# Stepwise mutation of a minibinder against an N-acetyltransferase

Target, an N-acetyltransferase from Lentilactobacillus parakefiri (possibly one domain of it): MDLPIETTRLRLTELTLTDLADYENLIMIPEISVGAGFNLVSNPKMLGAVARRQVTAPNSFGIRVKGRLVGAILLHEQVGFDYQPDHANLELSYFLHPDWWHQGIMSEALIKLIEELTASKTIKTLNAEVFSSNQASKGVLKKAGFQKKTTLIDPLVSKEKVIYQRALR

Starting 65-residue minibinder: MKRKFKVDEEQLRYYLNQLYRYIRYDDEESKEIARILKEKIEKILKIDDGEFKEIVKKYFPNYKL

Predicted starting complex, target first:
Amino acid sequence: MDLPIETTRLRLTELTLTDLADYENLIMIPEISVGAGFNLVSNPKMLGAVARRQVTAPNSFGIRVKGRLVGAILLHEQVGFDYQPDHANLELSYFLHPDWWHQGIMSEALIKLIEELTASKTIKTLNAEVFSSNQASKGVLKKAGFQKKTTLIDPLVSKEKVIYQRALR
Amino acid sequence: MKRKFKVDEEQLRYYLNQLYRYIRYDDEESKEIARILKEKIEKILKIDDGEFKEIVKKYFPNYKL
């Protein structure tokens, strides 16, 4: 997969430790922390550990507008049916700074990323979880071609989430 | 016991995947998050520490809590 991924207004790049401070500032924003499920980051030390892990993880992408980091798309390994890391069926999470909401930016970024991932033929499915009440995020996923798969309870907050899936190959 | 209080395999895998995000790391913050998750999962599943450890051993034989 070729990086950076570019559109007319967006640049997707690999996240690195040079992004750590900006990334921490993003996930501390209340609308992001609640909406993206950063429920365990009530403590600055926990926040720093989560942020550092996410910016150094493989398949972690920064969304940039005019050079500014405004959001992220993260692809996480899951436990496969053989109880080993699953590198082909990944969990997707994402967030965007509130000042850029309602402009189609996340849908644009996600659709372009999925096009590149599909072309690479390495990933079989993407799974995304959304709190049942989060209509905006459901809209983003539906626009990006995801379909509802199931519902589950998030153990951290005891609230229902909807799991969406998109097959890439 | 009523069926709606039982956790099916998909729900169990979801809880284990949440745990997996942290249990594989050795830093103190990841350990603390894993501890919080364990406590909440035990409560949701209505299981004790011994039962939880057996589930973890089955699905994550290379990791400890």
């Amino acid at each position: 997969m070729d990086l950076p991924i570019e559109t007319t207004r967006l640049r997707l790049t690999e996240l690195t430790l040079t992004d750590l401070a900006d990334y921490e500032n993003l996930i501390m924003i209340p609308e992001i922390s609640v909406g993206a499920g950063f429920n365990l980051v009530s403590n600055p030390k926990m926040l720093g550990a989560v942020a550092r892990r996410q910016v150094t993880a493989p398949n972690s992408f920064g969304i940039r507008v005019k050079g500014r980091l405004v959001g992220a798309i993260l692809l996480h390994e899951q436990v496969g049916f053989d109880y080993q890391p699953d590198h082909a069926n990944l969990e997707l999470s994402y967030f965007l700074h509130p000042d850029w909401w309602h402009q189609g930016i996340m849908s644009e970024a996600l659709i372009k990323l999925i096009e590149e991932l599909t072309a690479s033929k390495t990933i079989k499915t993407l799974n995304a979880e959304v709190f049942s009440s989060n209509q905006a995020s459901k809209g983003v996923l539906k626009k990006a071609g995801f379909q509802k798969k199931t519902t589950l309870i998030d153990p951290l907050v005891s609230k229902e989430k909807v799991i969406y899936q998109r097959a890439l190959r | 016991m009523k069926r709606k209080f039982k956790v099916d395999e998909e729900q169990l895998r979801y809880y284990l995947n949440q745990l997996y995000r942290y249990i594989r790391y050795d830093d103190e913050e990841s350990k603390e998050i894993a501890r919080i998750l364990k406590e909440k999962i035990e409560k949701i599943l209505k299981i004790d520490d011994g039962e939880f450890k057996e589930i973890v051993k089955k699905y994550f034989p290379n990791y400890k809590l």

The site comprised the target's helical patch from L40 to R53, a strand-and-loop stretch from H76 to P85, the acidic E91 and E129, and a partly hydrophobic segment from T150 to K161. The binder faced it mainly with helices 1 and 2. All structures and outcomes were computed, not measured. Each step was compared with the baseline, the best design up to that point.

## Step 1: Y14N/Y25Q/K40Y

Binder Y14, in helix 1, hydrogen-bonded to target E129 and lay against target residues L152 to P155. Loop residue Y25 touched target R53, and K40, in helix 2, met target P155 and L156. The mutant was predicted to bind more weakly and was discarded. It could not be placed reliably on the target, so contacts offered no explanation.

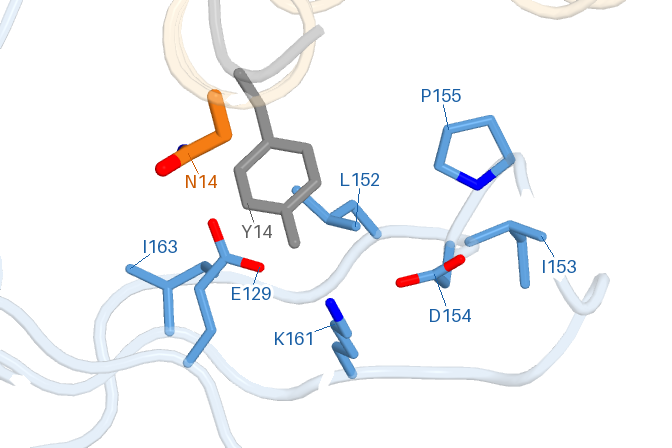
Y14N near target E129 and L152 to P155, with the old side chain gray, the new one orange and target residues blue. Throughout, dashed lines are the polar contacts of just the one model drawn; the discussion ignores those that don't recur across predictions.

## Step 2: K58V

Binder K58, in helix 3, only grazed target Y83. Valine gave a predicted gain and entered the baseline. It rested against Y83, suggesting that a compact nonpolar group suited the ring better than a flexible, charged one.

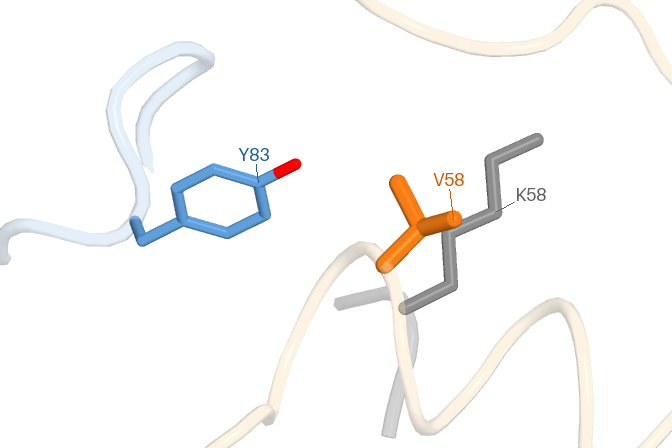
K58V beside target Y83.

## Step 3: K2F/Y20F/R21N

Binder K2, in a loop, had no lasting contact. In helix 1, Y20 hydrogen-bonded to target E77 and touched V79, while R21 formed salt bridges with target E91 and E129. This poorer predicted binder was dropped. F20 kept only the V79 contact, and F2 and N21 made none. Lost bonds to the target's acids were a plausible cause, though no mutation was isolated.

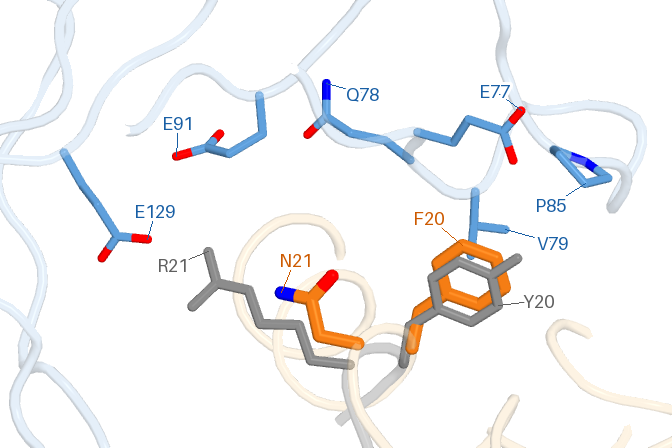
Y20F/R21N with target E77, V79, E91 and E129.

## Step 4: R13H/S30L/I44R

Binder R13, in helix 1, bonded to the target's V79 backbone and touched F81. In helix 2, S30 hydrogen-bonded to target R53, and I44 lay on target I153 and P155. The combination was predicted to bind more tightly and became the baseline. The binder shifted: H13 preserved the arginine's contacts, L30 settled against target A49, V50 and R53, and R44 bonded to target S158. Leucine's nonpolar packing may have helped, but its share was unresolved.

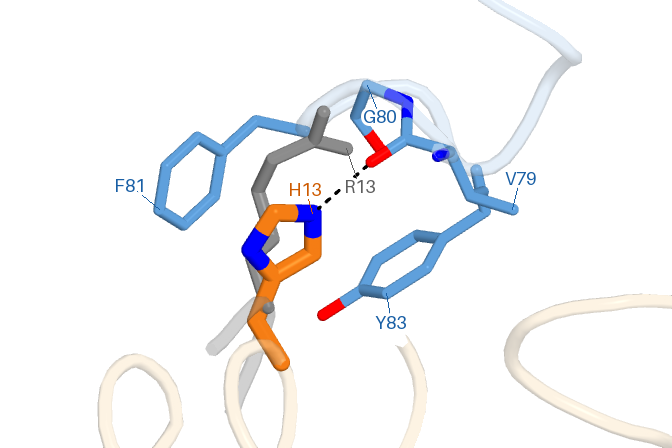
R13H with target V79, G80, F81 and Y83.

## Step 5: Y15L/L30A/Y59I

Binder Y15 (helix 1) rested on target P155, L30 on the target's helical patch, and Y59 (helix 3) on target Y83. A large predicted loss left the baseline unchanged. No dependable arrangement of the complex emerged, so reduced packing by the smaller side chains remained a conjecture.

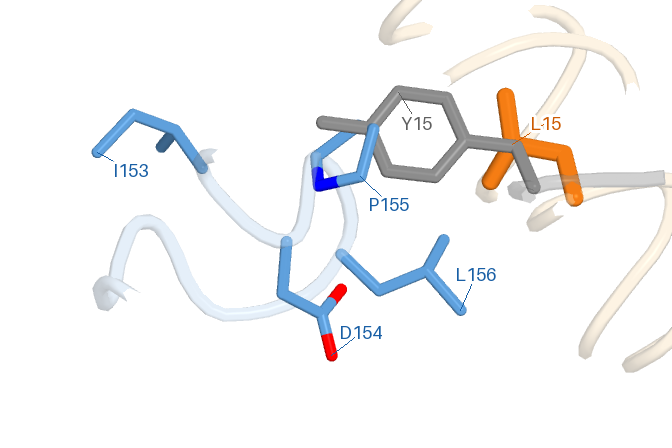
Y15L near target I153 to L156.

## Step 6: D26P

Binder D26, in the loop between helices 1 and 2, brushed target R53. Proline made a better predicted binder and was kept. Contacts were unchanged and did not explain this; proline's restricted backbone may have steadied the loop.

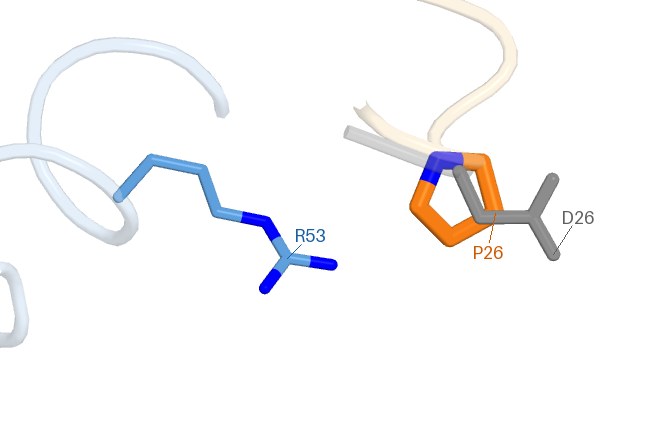
D26P near target R53.

## Step 7: Y20K

Binder Y20 lay along target E77, Q78 and V79, hydrogen-bonding to E77. The lysine variant was predicted to bind much more weakly and was rejected. K20 touched only V79 and formed no salt bridge with E77. Tyrosine probably fitted because its ring covered this stretch while positioning a hydroxyl.

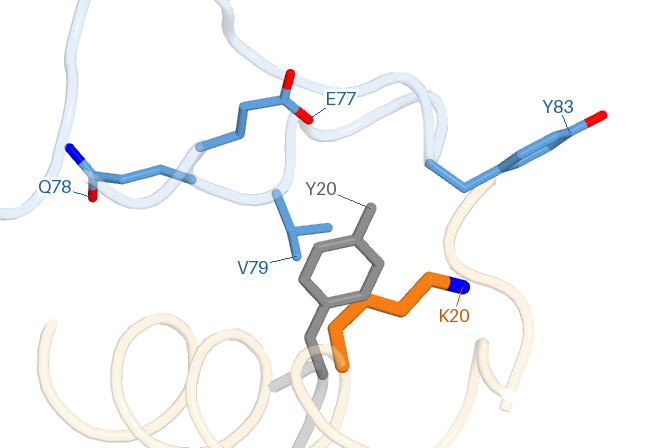
Y20K with target E77, Q78 and V79.

## Step 8: E29D

Binder E29, in helix 2, contacted target K45, M46 and A49. Shortening it brought a predicted loss, so glutamate stayed. D29 gained a salt bridge to K45 but left the other two, and binder Y20 lost its bond to target E77. Reach apparently mattered more than the added charge pair.

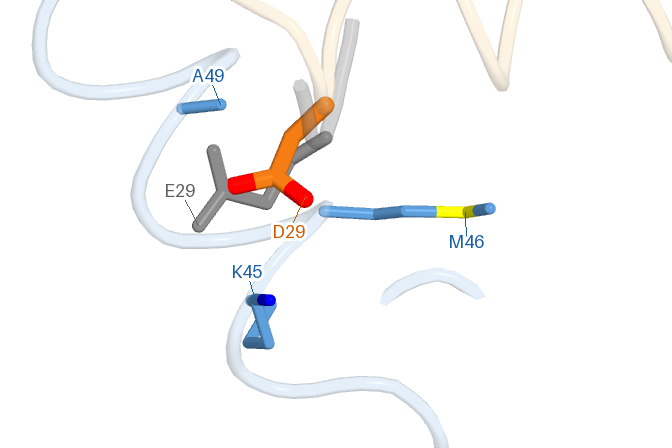
E29D with target K45, M46 and A49.

## Step 9: R24K

Binder R24, in helix 1, formed a salt bridge with target E77. Predicted binding was essentially unchanged, and the baseline stood. K24 scarcely reached E77, suggesting that this bridge contributed little.

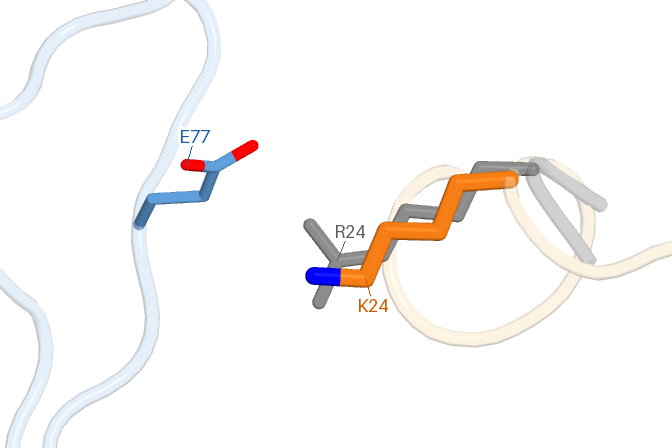
R24K near target E77.

## Step 10: Y22R

Binder Y22, in helix 1, leaned on target L40. Arginine produced a much poorer predicted binder and was discarded. R22 had no persistent contact, and binder D27 lost its bridge to target R53. A charged group was probably ill suited to this nonpolar spot.

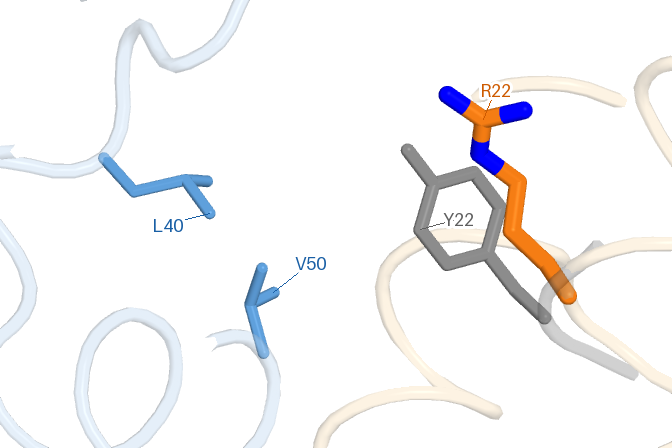
Y22R near target L40 and V50.

## Step 11: Y22F/D27E/E29D

Binder Y22 touched target L40, loop residue D27 paired with target R53, and E29 spanned target K45, M46 and A49. The set gave a predicted loss and was dropped. F22 only skimmed target V50, E27 kept the bridge, and D29 touched K45 alone. E29D, already unfavorable by itself, could have accounted for the result.

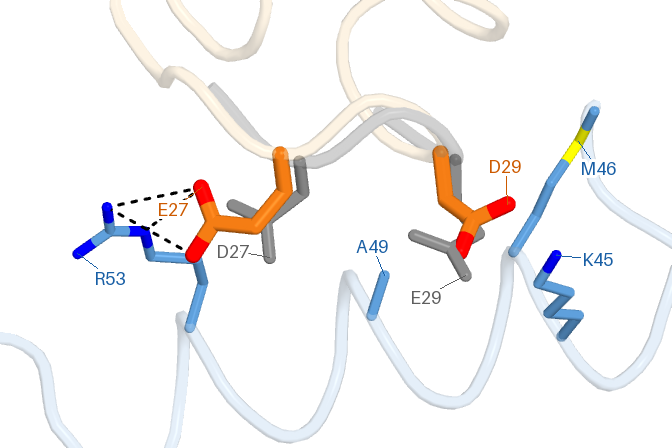
D27E/E29D with target K45, M46, A49 and R53.

## Step 12: E10V/D27W/L37W

Binder E10 (helix 1) touched target T150, D27 paired with target R53, and L37 (helix 2) lay on target P155 and L156. Predicted binding held level, and none was adopted. V10 largely withdrew, W27 lay against target R52 and R53, and W37 kept leucine's partners. New packing may have offset the missing salt bridge.

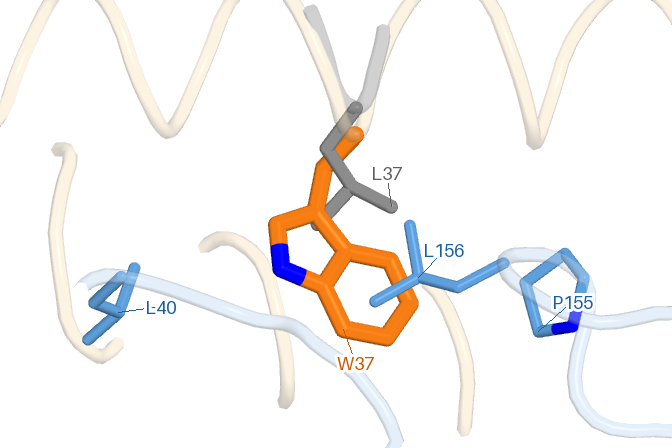
L37W with target L40, P155 and L156.

## Step 13: P26W

Binder P26 made only glancing contact with target R53. Tryptophan caused a large predicted loss, and proline remained. W26 found no stable partner, while the binder's D27 lost its bridge to target R53 and its I33 left target L40. As in step 6, this position seemed to act through loop shape.

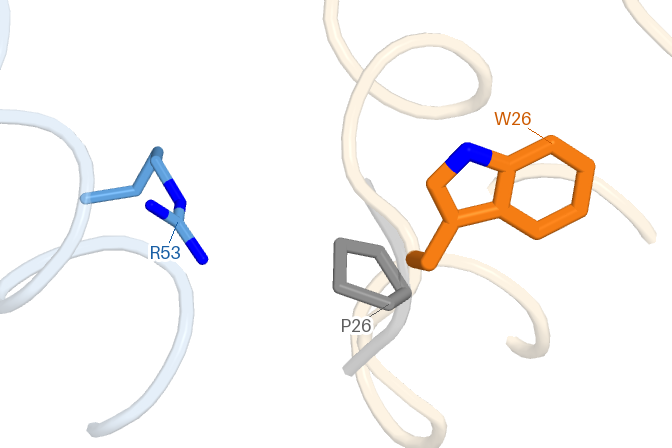
P26W near target R53.

## Step 14: D48S

Binder D48 sat in a loop without sustained target contact. The mutation made no appreciable predicted difference and was not retained. S48 also stayed clear of the target, which likely explained the result.

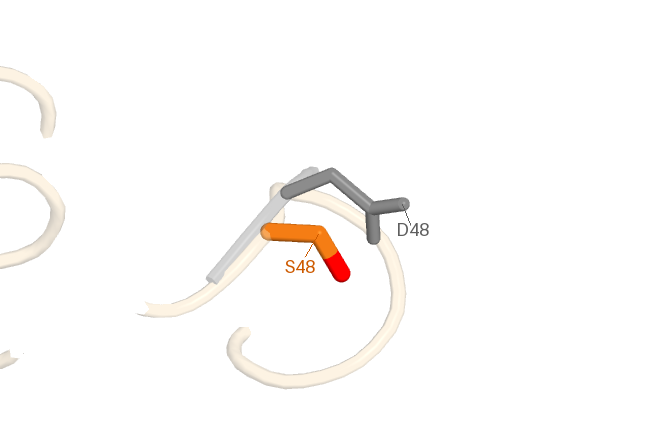
D48S, with no target residue close enough to draw.

## Step 15: L16M/R24K/D27E

Binder L16, in helix 1, had no regular contact, while R24 and D27 paired with target E77 and R53, respectively. The mutant was predicted to bind more tightly and became the baseline. Both bridges persisted, and M16 remained off the target. Binder V58 regained contact with target Y83, and R21 lost its bridge to target E129. These changes did not clearly explain the gain.

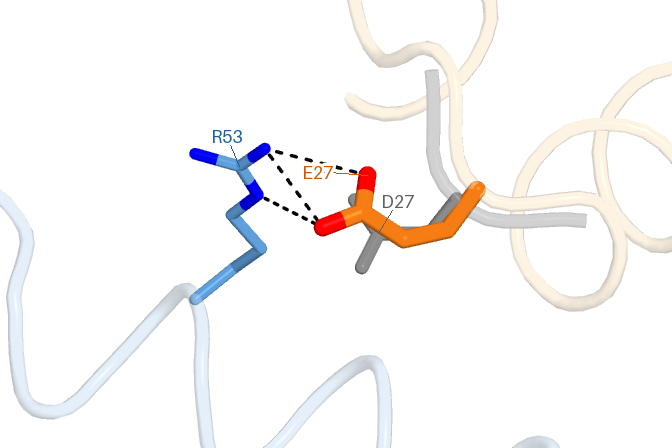
D27E beside target R53.

## Step 16: Y14H/R21Q/K31Q

Binder Y14 bonded to target E129 and touched L152; R21 touched target H76 and paired with E91; K31, in helix 2, had no steady partner. The variant was a comparable predicted binder and was set aside. H14 kept the E129 bond and touched target L152 and I163. Q21 retained H76 and bonded to the target's E77 backbone, perhaps compensating for the lost bridge in a way the shorter asparagine of step 3 had not.

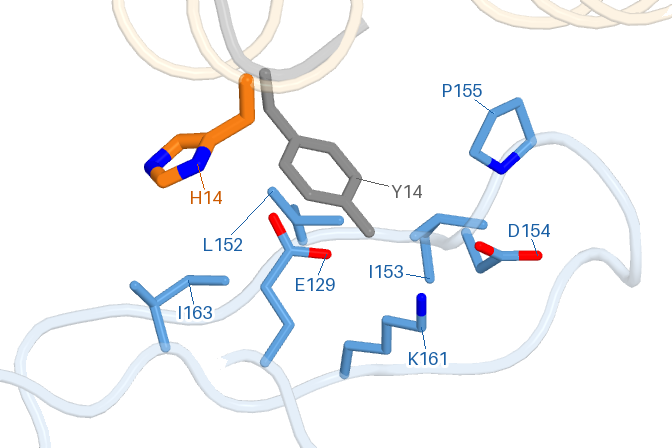
Y14H with target E129, L152 and I163.

## Step 17: Y14H

Binder Y14, contacting target E129 and L152, was now mutated alone. Predicted binding again hardly moved, and tyrosine stayed. H14 made the same contacts as in step 16, while binder Q11 released target L152 and I153, and binder K40 and I41 gained target P155. Either hydrogen-bonding ring appeared adequate, implying little net effect from R21Q/K31Q.

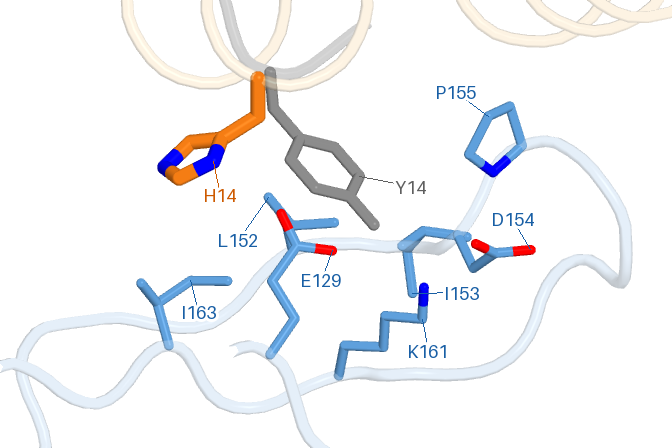
Y14H near target E129, L152 to P155, and I163.

## Step 18: Q11I/K24R/E27L

Binder Q11, in helix 1, touched target L152 and I153 and bonded to the I153 backbone. K24 and E27 paired with target E77 and R53. The result was a poorer predicted binder, which was rejected. I11 barely reached L152, R24 bonded to the E77 backbone, and L27 moved to target A49. Losing the polar contacts at positions 11 and 27 may have contributed, although each had been lost before without a net cost.

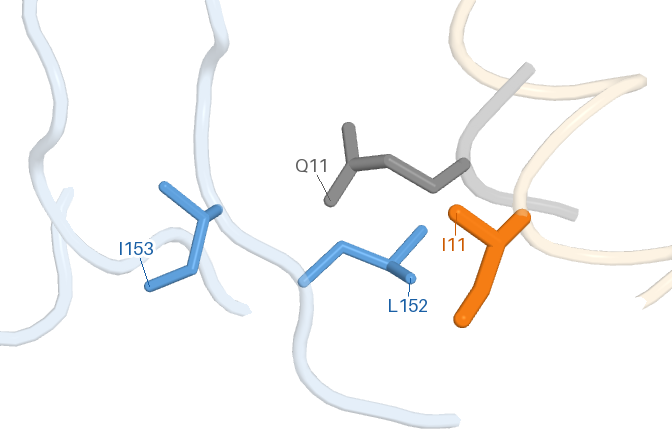
Q11I with target L152 and I153.

## The resulting design

The best design came from step 15 and carried R13H/L16M/R24K/D26P/D27E/S30L/I44R/K58V. It was predicted to bind much more tightly than the start, through a confidently modelled interface.

Final sequence: MKRKFKVDEEQLHYYMNQLYRYIKYPEEELKEIARILKEKIEKRLKIDDGEFKEIVKVYFPNYKL

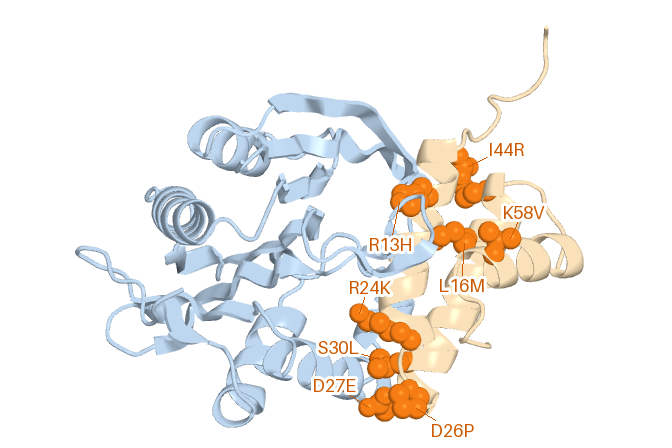
The final complex, with the target pale blue, the binder pale orange and side chains that differ from the start as orange spheres.

## What the predictions favored

Binder helix 1 carried most of the polar interface. The predictions favored tyrosine at position 20 against target E77 to V79, and accepted tyrosine or histidine at 14 for target E129. Binder Q11, H13, Y15 and N17 bonded to the target backbone. Long polar side chains suited position 21, and either arginine or lysine served at 24.

At the target's helical patch, the favored designs had tyrosine at binder position 22, proline at 26, glutamate at 29 and nonpolar residues at 30 and 33. An acid at 27 paired with target R53, although tryptophan was tolerated in one combination. Binder V58 and Y59 covered target Y83.

The clearest changes to avoid were lysine at 20, arginine at 22, tryptophan at 26 and the combined trimming of positions 15, 30 and 59, each a large predicted loss. Shortening E29 carried a smaller predicted cost, even with a new salt bridge.